# Side-chain changes in an antibody Fv directed at a helix-turn-helix protein

The starting design is an antibody Fv that sits across helices and adjoining loops of an HTH cro/C1-type domain-containing protein from Comamonadaceae. Its heavy chain lies mainly against the end of a central helix and the loop that follows, while its light chain reaches the first helix and the C-terminal stretch. All structures and binding effects described here are computed rather than measured, and they may be mistaken.

Target sequence, possibly a single domain of the protein: MKAAEWIDKVKAARGWETDYKVAKELGITRNAISNFRGGRSQTMDEGTALKVAHALGIEPAGIIIDQVAERSKDEGLRTALHKAAAGLGLYIM

Starting design: VH: QVQLVQSGAEVKKPGASVKVSCKASGYTSTFYIIHWVRQAPGQGLEWMGETHMITGLTTYNEKFKGKATMTRDTSTSTAYMELSSLRSEDTAVYYCTIYDYKRRALAYWGQGTLVTVSS VL: DIVMTQTPLSLSVTPGQPASISCRSSQSLDDPVIGIGVEWYLQKPGQSPKLLIYKVSNRDSGVPDRFSGSGSGTDFTLKISRVEAEDVGVYYCFQGQVGPPTFGQGTKLEIK

Here is the predicted structure of the unmutated complex.
């Protein structure tokens, strides 16, 4: 799943209505979110993924695995990583 | 065995403050969230806010912003909630509870702390 | 804020008979990625709330199998296949998925 989609889930889960509020509360830059939305950065680093997991109340390992799968070019590896994420309760298409 | 032990009942006059403590023990994850829930006499449960025990990140129900201040001490695994400018409608039982990441639910509850505000 | 509306608010049941409690959210709670975050809690008289059901349909440890949860979208149900005297108390549905987290009003279960 793309980083921007994860940010949208955080907005819903926390009731934070703006990307500005999300950036402030997560302690990440507004430029980081702008890059996610503009496609310049398709995935989150581990630090950002951890902050998103805490805000969503989900296992951090699940998001980290999803972000590795998102960066992967090998379809077999992507499938294996998505299966691992499902074992942690994340059902990624 | 997971336990949440809260501080004892309090009787306060209007305008005073109270600080409720919640000591967690036996929880094995380092990543957990303490939620605060109130229950006015004869009423239902109402979510007040949460504190992430490692980061200190705190989110309040808008209804309780300015009324409640939630903090934690990681060295003692203790969460605190302070209620200021107490009024009679603040009379309630206040619960702390652990959000469990695996279940994504409020899995462990303290015994509750009755705060009575009367003149 | 998401409103969780429980029906009925009070339920009087003969021992051994089934019971059903409905919880309706003011908007869909479907989430195909992380799953639906709806729980049911029981507060027995004089006690703290206790988790019964998490993620719509999963029984917590020690919860008898006569309790079941189901639902999706806006409609969620807690069923007790055969009510026992120990089931007396107030049942709350809850969502923590869309901020702020919200409880239903509660359903008081009594023995007839």
């Amino acid at each position: 799943m793309k980083a921007a989609e994860w940010i949208d889930k955080v907005k819903a889960a926390r009731g934070w209505e703006t990307d500005y509020k999300v950036a402030k509360e997560l302690g990440i830059t507004r430029n980081a979110i702008s890059n996610f939305r503009g496609g310049r950065s398709q995935t989150m680093d581990e630090g950002t993924a951890l902050k998103v997991a805490h805000a969503l109340g989900i296992e951090p390992a699940g998001i980290i695995i999803d972000q590795v799968a998102e960066r992967s070019k090998d379809e077999g590896l992507r499938t294996a990583l998505h299966k691992a994420a499902a074992g942690l309760g994340l059902y990624i298409m | 065995q997971v336990q949440l032990v809260q501080s004892g009942a309090e009787v306060k006059k209007p305008g005073a403050s109270v600080k409720v403590s919640c000591k967690a023990s036996g929880y094995t994850s380092t990543f957990y969230i303490i939620h605060w829930v109130r229950q006015a006499p004869g009423q239902g449960l109402e979510w007040m806010g949460e504190t992430h025990m490692i980061t200190g990140l705190t989110t309040y129900n808008e209804k309780f912003k300015g009324k409640a201040t939630m903090t934690r001490d990681t060295s003692t695994s203790t969460a605190y909630m302070e209620l200021s400018s107490l009024r009679s409608e603040d009379t309630a039982v206040y619960y702390c509870t652990i959000y469990d990441y695996k279940r994504r639910a409020l899995a462990y509850w303290g015994q509750g702390t009755l705060v009575t505000v009367s003149s | 804020d998401i409103v969780m509306t429980q029906t009925p608010l009070s339920l009087s049941v003969t021992p051994g008979q089934p019971a059903s409690i409905s919880c309706r959210s003011s908007q869909s709670l479907d989430d195909p990625v992380i799953g639906i975050g709806v729980e049911w809690y029981l507060q027995k008289p004089g006690q703290s709330p206790k988790l019964l059901i998490y993620k719509v349909s999963n029984r917590d440890s020690g919860v008898p199998d006569r309790f079941s949860g189901s639902g999706s979208g806006t409609d969620f149900t807690l069923k007790i296949s055969r009510v026992e005297a120990e089931d007396v108390g107030v049942y709350y549905c809850f969502q923590g998925q869309v901020g702020p987290p919200t409880f239903g009003q509660g359903t008081k279960l009594e023995i007839k």

The prefixes H: and L: mark heavy- and light-chain residues, and residues without a prefix belong to the target. Numbering runs sequentially along each chain and follows no antibody scheme.

In the starting model, H:Glu50 forms a salt bridge with Arg14, to which H:Thr59 also hydrogen-bonds. H:Phe31 and H:His52 rest against His54, and the CDR-H3 residues H:Tyr99 and H:Tyr101 cover Gly57. In CDR-L1, L:Asp31 pairs with Lys9, while L:Val33 and L:Ile34 supply nonpolar contacts. The backbone of L:Gly99 bonds to that of Ala13. Each variant is made from, and compared with, the best design so far, called the parent.

## 1. H:F31Y, H:T59L and H:R104I

H:Phe31 in CDR-H1 packs against His54, H:Thr59 in CDR-H2 bonds to Arg14, and H:Arg104 in CDR-H3 grazes Gly57 and Ile58. With all three swapped, affinity probably sinks far below the parent's.

The tyrosine lies on Leu50 and Pro60, the leucine leaves Arg14 for Trp16, and the isoleucine only brushes Gly57. H:Ile33 gains contact with His54, and H:Tyr101 with Pro60. The larger side chains at H:31 and H:59 may disturb the fit, though no single swap can be blamed.

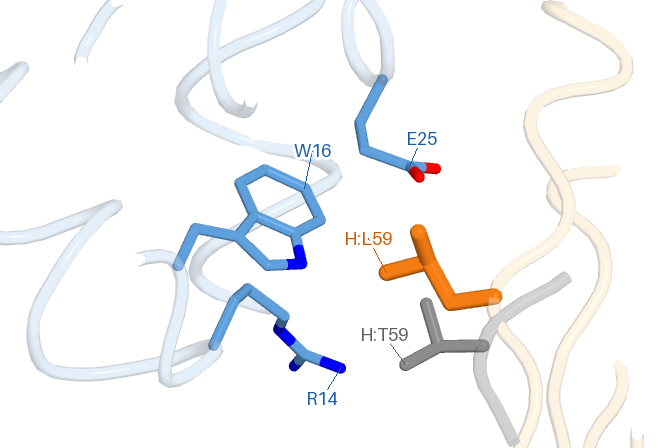
H:T59L near Arg14, Trp16 and Glu25, with the old side chain in gray, the new one in orange and target residues in blue. Dashes in these pictures mark polar contacts in a single prediction; the text follows the consensus of the predictions, so the two can differ.

## 2. H:H52Q, L:D31R and L:G99M

H:His52 in CDR-H2 rests on His54, L:Asp31 pairs with Lys9, and L:Gly99 in CDR-L3 makes its backbone bond to Ala13. Here the swaps lower predicted binding sharply.

The variant cannot be placed reliably on the target. Charge reversal is a plausible contributor, since arginine at L:31 would face a positive lysine, but the other swaps may share the cost.

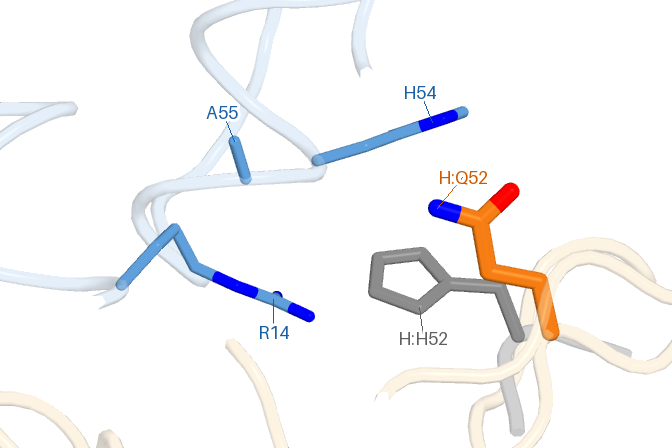
H:H52Q near Arg14, His54 and Ala55, with the variant laid onto the parent's pose.

## 3. H:K102Y and L:I34V

H:Lys102 in CDR-H3 lies at the fringe of Glu59, whereas L:Ile34 nestles against Trp6, Ile58 and Leu90. Carrying both swaps, the binder is expected to form a weaker interaction than the parent does.

The tyrosine finds no lasting contact, and the valine only skims Ile58, Gly89 and Leu90. One carbon shorter than isoleucine, valine probably underfills this hydrophobic patch. Removing a positive charge near Glu59 could also matter.

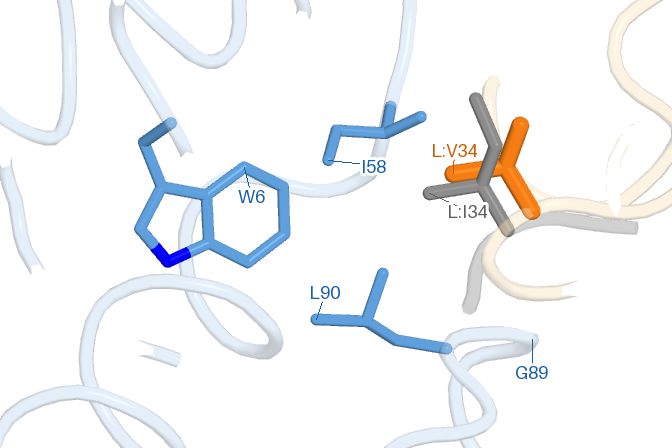
L:I34V among Trp6, Ile58, Gly89 and Leu90.

## 4. L:V33D

L:Val33 packs against Met1 and Lys9 and shares a backbone hydrogen bond with Tyr91. The predicted outcome of placing aspartate here is a loss of affinity.

The aspartate still touches Met1 and Lys9 and adds a salt bridge to the lysine. However, the backbone bond to Tyr91 disappears, and neighbouring L:Ile34 loses Leu90. An extra ion pair with a lysine that already has a partner apparently cannot repay a looser hold on the C-terminal stretch.

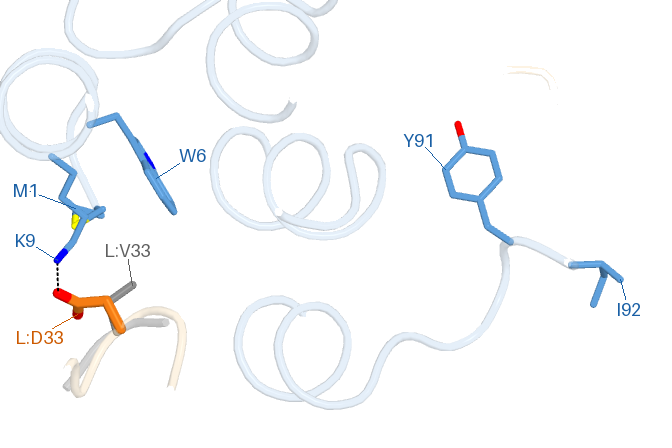
L:V33D with Met1, Trp6, Lys9 and Tyr91.

## 5. H:L57I, H:Y99N and L:I34N

H:Leu57 in CDR-H2 scarcely reaches Glu25. H:Tyr99 lies on Gly57 and hydrogen-bonds to its backbone, and L:Ile34 occupies the patch beside Trp6. Together, the swaps greatly weaken predicted binding.

No dependable pose emerges. Asparagine is probably too short to replace the tyrosine and too polar for the isoleucine's surroundings, although these effects cannot be separated.

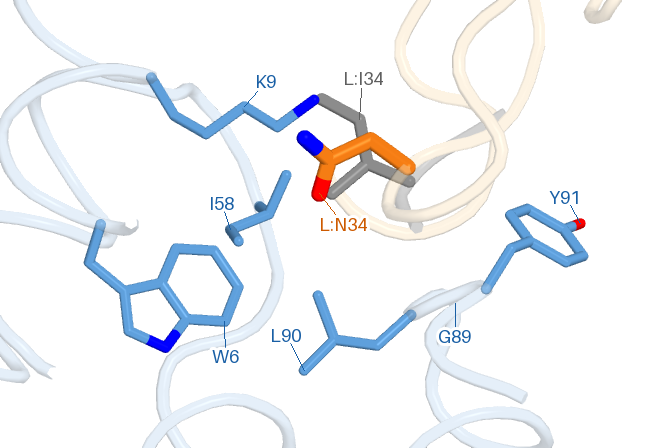
L:I34N near Trp6, Ile58 and Leu90.

## 6. L:P32V

L:Pro32 sits in CDR-L1 between residues that engage Lys9, and itself has only glancing contact with Tyr91. The L:P32V variant's affinity probably falls below the parent's.

Valine touches Tyr91 just as lightly, so the contacts do not explain the result. Proline restricts the backbone and may hold the loop in a shape that suits its neighbours.

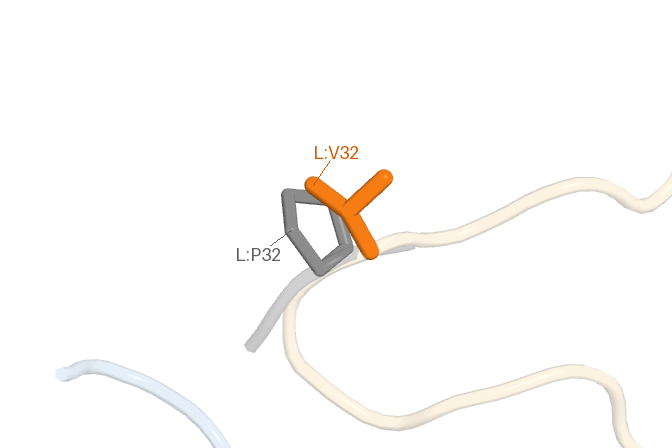
L:P32V, with no target residue close enough to be drawn.

## 7. H:L57N, H:Y99A and H:R104W

H:Leu57 is marginally in touch with Glu25, H:Tyr99 bonds to and covers Gly57, and H:Arg104 skirts Gly57 and Ile58. Here the swaps lower modelled binding by a wide margin.

The pose is again uncertain. Lacking a side chain, Gly57 leaves its backbone open to a ring and a hydroxyl, and alanine offers neither. This fits variant 5, though both variants carry other changes, and the bulky tryptophan could add crowding.

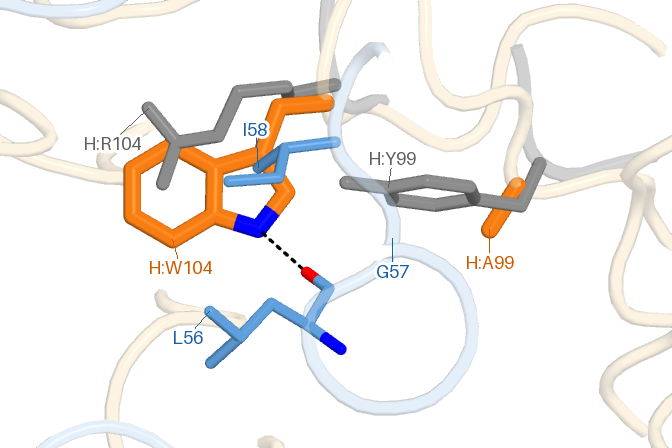
H:R104W and H:Y99A beside Leu56, Gly57 and Ile58.

## 8. H:Y101N and L:I34W

H:Tyr101 lies across Gly57 and Ile58, and L:Ile34 meets Ile58 as well as Trp6 and Leu90. Carrying these swaps, the binder is predicted to interact far more weakly than the parent.

The modelling settles on no trustworthy arrangement. Asparagine gives up a broad aromatic surface, while tryptophan may be too large for the space that isoleucine fills. Either could spoil the packing around Ile58.

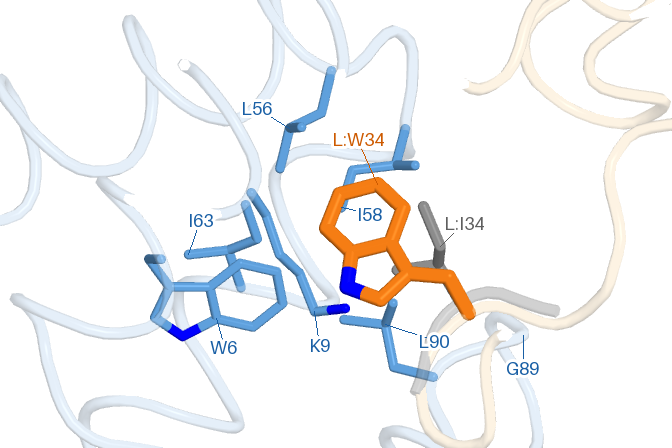
L:I34W near Trp6, Leu56, Ile58 and Leu90, with the variant superposed on the parent's pose.

## 9. H:T59A

H:Thr59 both packs against Arg14 and hydrogen-bonds to it. For the swap to alanine, the prediction is essentially no change in affinity, and the parent is retained.

Alanine keeps only a faint contact with Arg14. The threonine's bond therefore seems dispensable, perhaps because H:Glu50 already pairs with the arginine. Losing that bond is thus unlikely to explain variant 1 by itself.

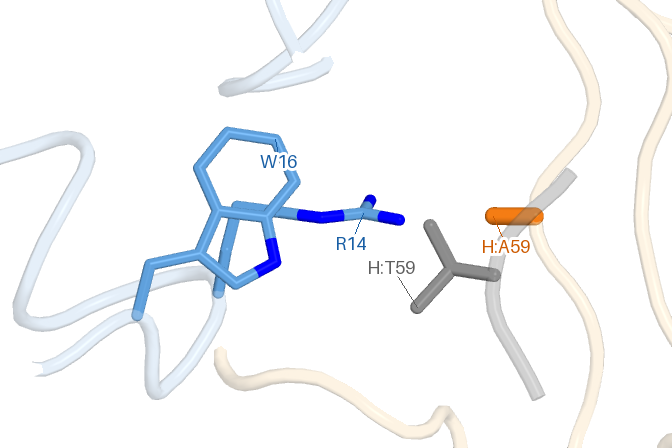
H:T59A beside Arg14 and Trp16.

## 10. H:H52Y and H:Y101R

H:His52 contacts His54 at the end of its helix, and H:Tyr101 covers Gly57 and Ile58 just beyond. This pair of swaps severely weakens computed binding.

There is no reliable pose to inspect. Tyrosine may crowd His54, and a flexible, charged arginine is probably a poor substitute for a flat ring on the loop. Which matters more remains unresolved.

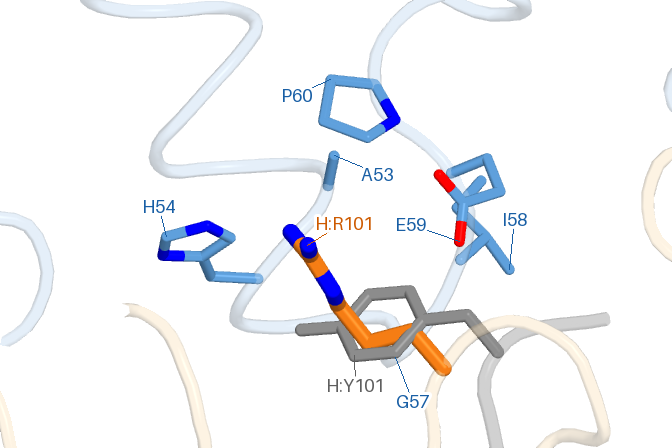
H:Y101R near His54, Gly57, Ile58 and Glu59.

## 11. L:G99F

L:Gly99 meets the target only through its backbone hydrogen bond with Ala13. The L:G99F variant's affinity probably rises above the parent's, and it becomes the new parent.

The backbone bond survives, and the ring now packs against Arg14. Arginine's long chain and flat guanidinium group suit an aromatic partner, so the gain plausibly comes from adding surface without sacrificing the existing bond. Glycine is evidently not required here, which shifts suspicion in variant 2 toward the accompanying swaps.

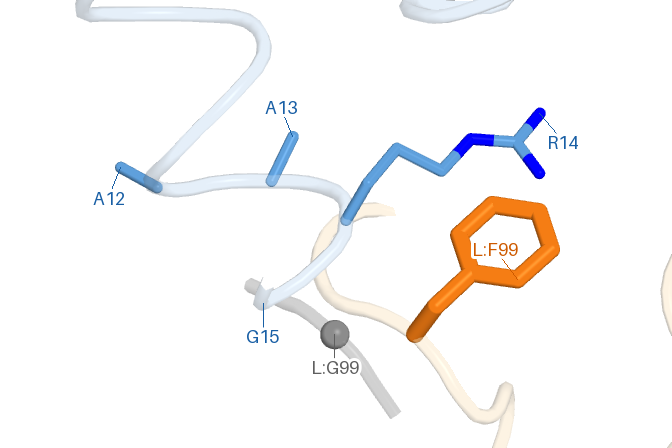
L:G99F beside Ala12, Ala13, Arg14 and Gly15.

## 12. H:R104K, L:D31E and L:F99H

H:Arg104 brushes Gly57 and Ile58, L:Asp31 pairs with Lys9, and L:Phe99 bonds to Ala13 while resting on Arg14. Here the swaps raise predicted binding, and all three are carried forward.

The lysine packs against Ile58 and bonds to the backbone of Gly89. Glutamate preserves the salt bridge, and histidine preserves the contacts of phenylalanine. Elsewhere, L:Ile34 trades Leu90 for Leu56, and H:Phe31 loses a contact it had with Leu50. Retaining each charge and the ring probably lets the fit adjust without disruption, but the credit cannot be divided.

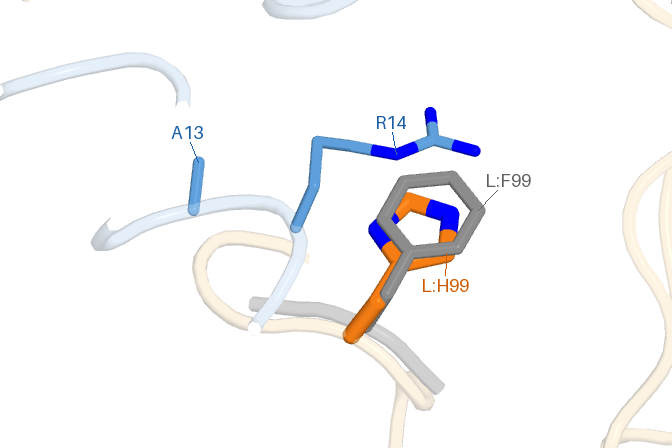
L:F99H with Ala13 and Arg14.

## 13. H:E50S and L:V33A

H:Glu50 in CDR-H2 forms the salt bridge with Arg14, and L:Val33 lies on Met1 and Lys9 with its backbone bonded to Tyr91. Carrying both swaps, the binder is expected to hold the target much more weakly than the parent.

No convincing pose is obtained. Serine would deprive Arg14 of its counter-charge and alanine would reduce the packing near Met1, so two separate anchors are probably eroded at once.

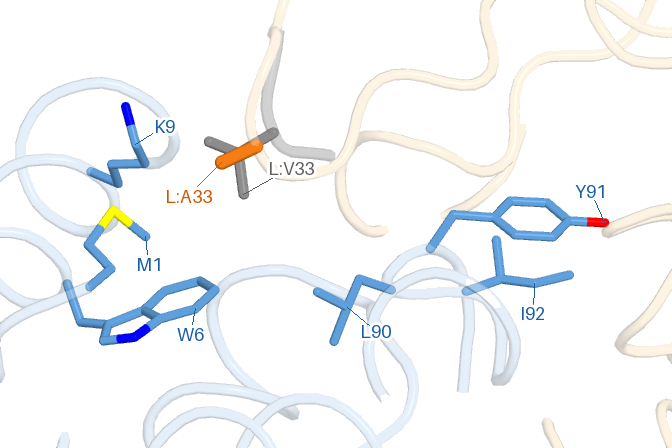
L:V33A near Met1, Lys9 and Tyr91.

## 14. H:Y101K, H:K104N and L:V33I

In this parent, H:Tyr101 spans Gly57 through Pro60, H:Lys104 contacts Ile58 and Gly89, and L:Val33 meets Met1, Lys9 and Tyr91. The predicted outcome of replacing them is a large loss of affinity.

The binder's placement becomes uncertain. Removal of the H:101 ring, shared with variants 8 and 10, is the leading suspect. The shorter asparagine and bulkier isoleucine may also contribute.

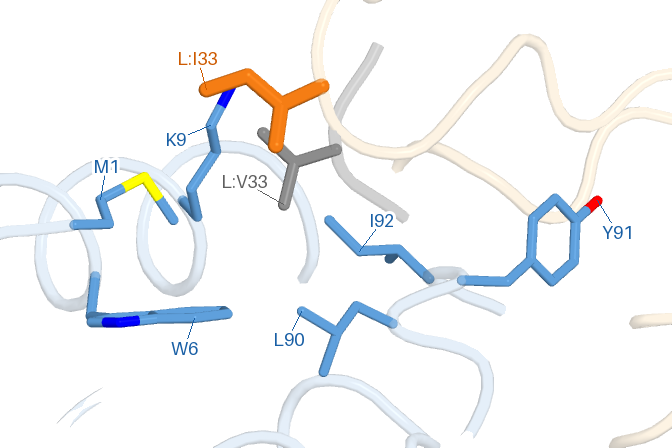
L:V33I near Met1, Trp6, Lys9 and Tyr91.

## 15. H:F31L and H:K104R

H:Phe31 now rests on His54 and Pro60, while H:Lys104 packs against Ile58 and bonds to Gly89. The swaps, one of which restores the original arginine, improve predicted binding and define the next parent.

Leucine keeps only Pro60, arginine returns to grazing Gly57 and Ile58, and H:Tyr101 loses Pro60. These sparser contacts do not explain the gain. A smaller aliphatic residue may sit more comfortably at H:31, and the lysine's bond to Gly89 appears unnecessary.

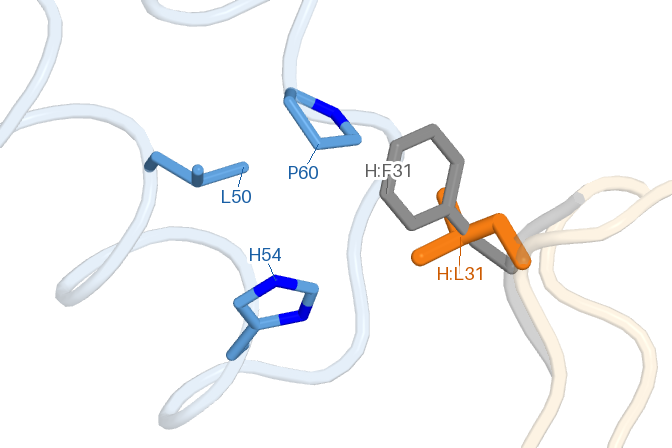
H:F31L with Leu50, His54 and Pro60.

## 16. L:E31L, L:Q97M and L:V98I

L:Glu31 pairs with Lys9. In CDR-L3, L:Gln97 lightly touches Ala13, and L:Val98 skims Ala12 and Ala13. This variant's affinity probably drops far below the parent's.

Leucine makes no persistent contact, methionine merely brushes Ala13, Leu56 and Ile58, and isoleucine stays as peripheral as valine. New hydrogen bonds join H:Arg104 to the Gly89 backbone and L:Pro32 to Lys9, while H:Tyr101 loses one to His54. The missing salt bridge is a likely cause, consistent with variant 2, although neither variant isolates it.

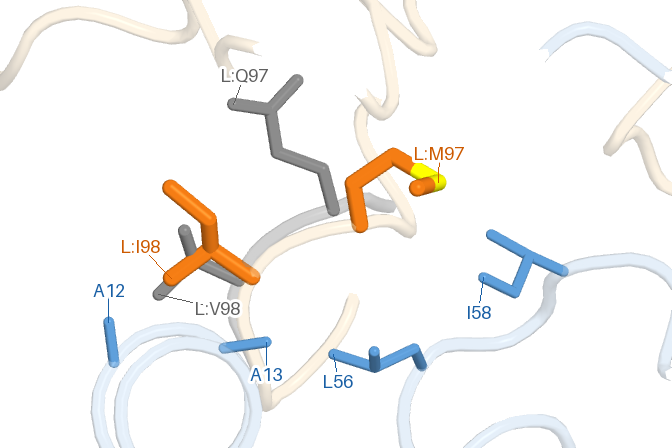
L:Q97M and L:V98I near Ala12, Ala13, Leu56 and Ile58.

## The resulting design and what the target favors

The best design overall is variant 15, which differs from the start by H:F31L, L:D31E and L:G99H. Its interface is modelled with confidence, and it is predicted to bind far better than the starting design.

Final design: VH: QVQLVQSGAEVKKPGASVKVSCKASGYTSTLYIIHWVRQAPGQGLEWMGETHMITGLTTYNEKFKGKATMTRDTSTSTAYMELSSLRSEDTAVYYCTIYDYKRRALAYWGQGTLVTVSS VL: DIVMTQTPLSLSVTPGQPASISCRSSQSLDEPVIGIGVEWYLQKPGQSPKLLIYKVSNRDSGVPDRFSGSGSGTDFTLKISRVEAEDVGVYYCFQGQVHPPTFGQGTKLEIK

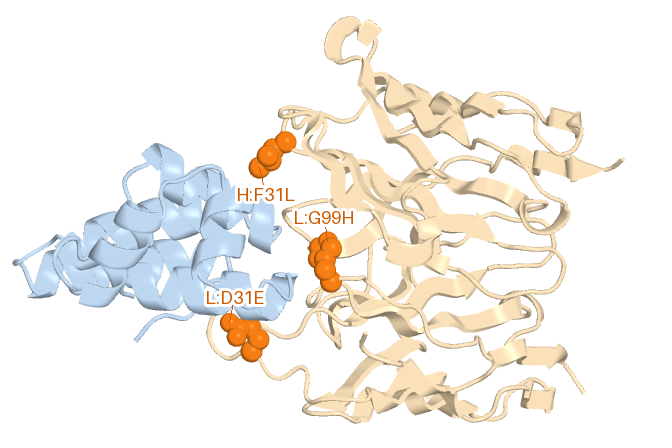
The whole final complex, with the target in pale blue, the binder in pale orange and side chains that differ from the start as orange spheres.

The predictions favor acidic partners for the basic residues of the target's first helix: L:31 for Lys9 and H:50 for Arg14. They also favor a ring at L:99 that lies against Arg14 while the backbone bonds to Ala13. Only this last preference rests on a gain from a single swap, and H:Thr59 nearby can give way to alanine with little predicted effect.

Around His54 and the Gly57 loop, the favored arrangement keeps tyrosines at H:99 and H:101 and histidine at H:52, with leucine at H:31 against Pro60. In CDR-L1, it keeps proline at L:32, valine at L:33 with its backbone bond to Tyr91, and a medium-sized hydrophobic isoleucine at L:34 against Leu56 and Ile58.

The changes to avoid, with the caution that most were tried in combination, are removing or reversing the acidic charges, replacing the CDR-H3 tyrosines with small or charged residues, and making L:34 smaller, polar or much larger. The predictions also disfavor aspartate at L:33, where a new salt bridge comes at the expense of the loop's existing fit.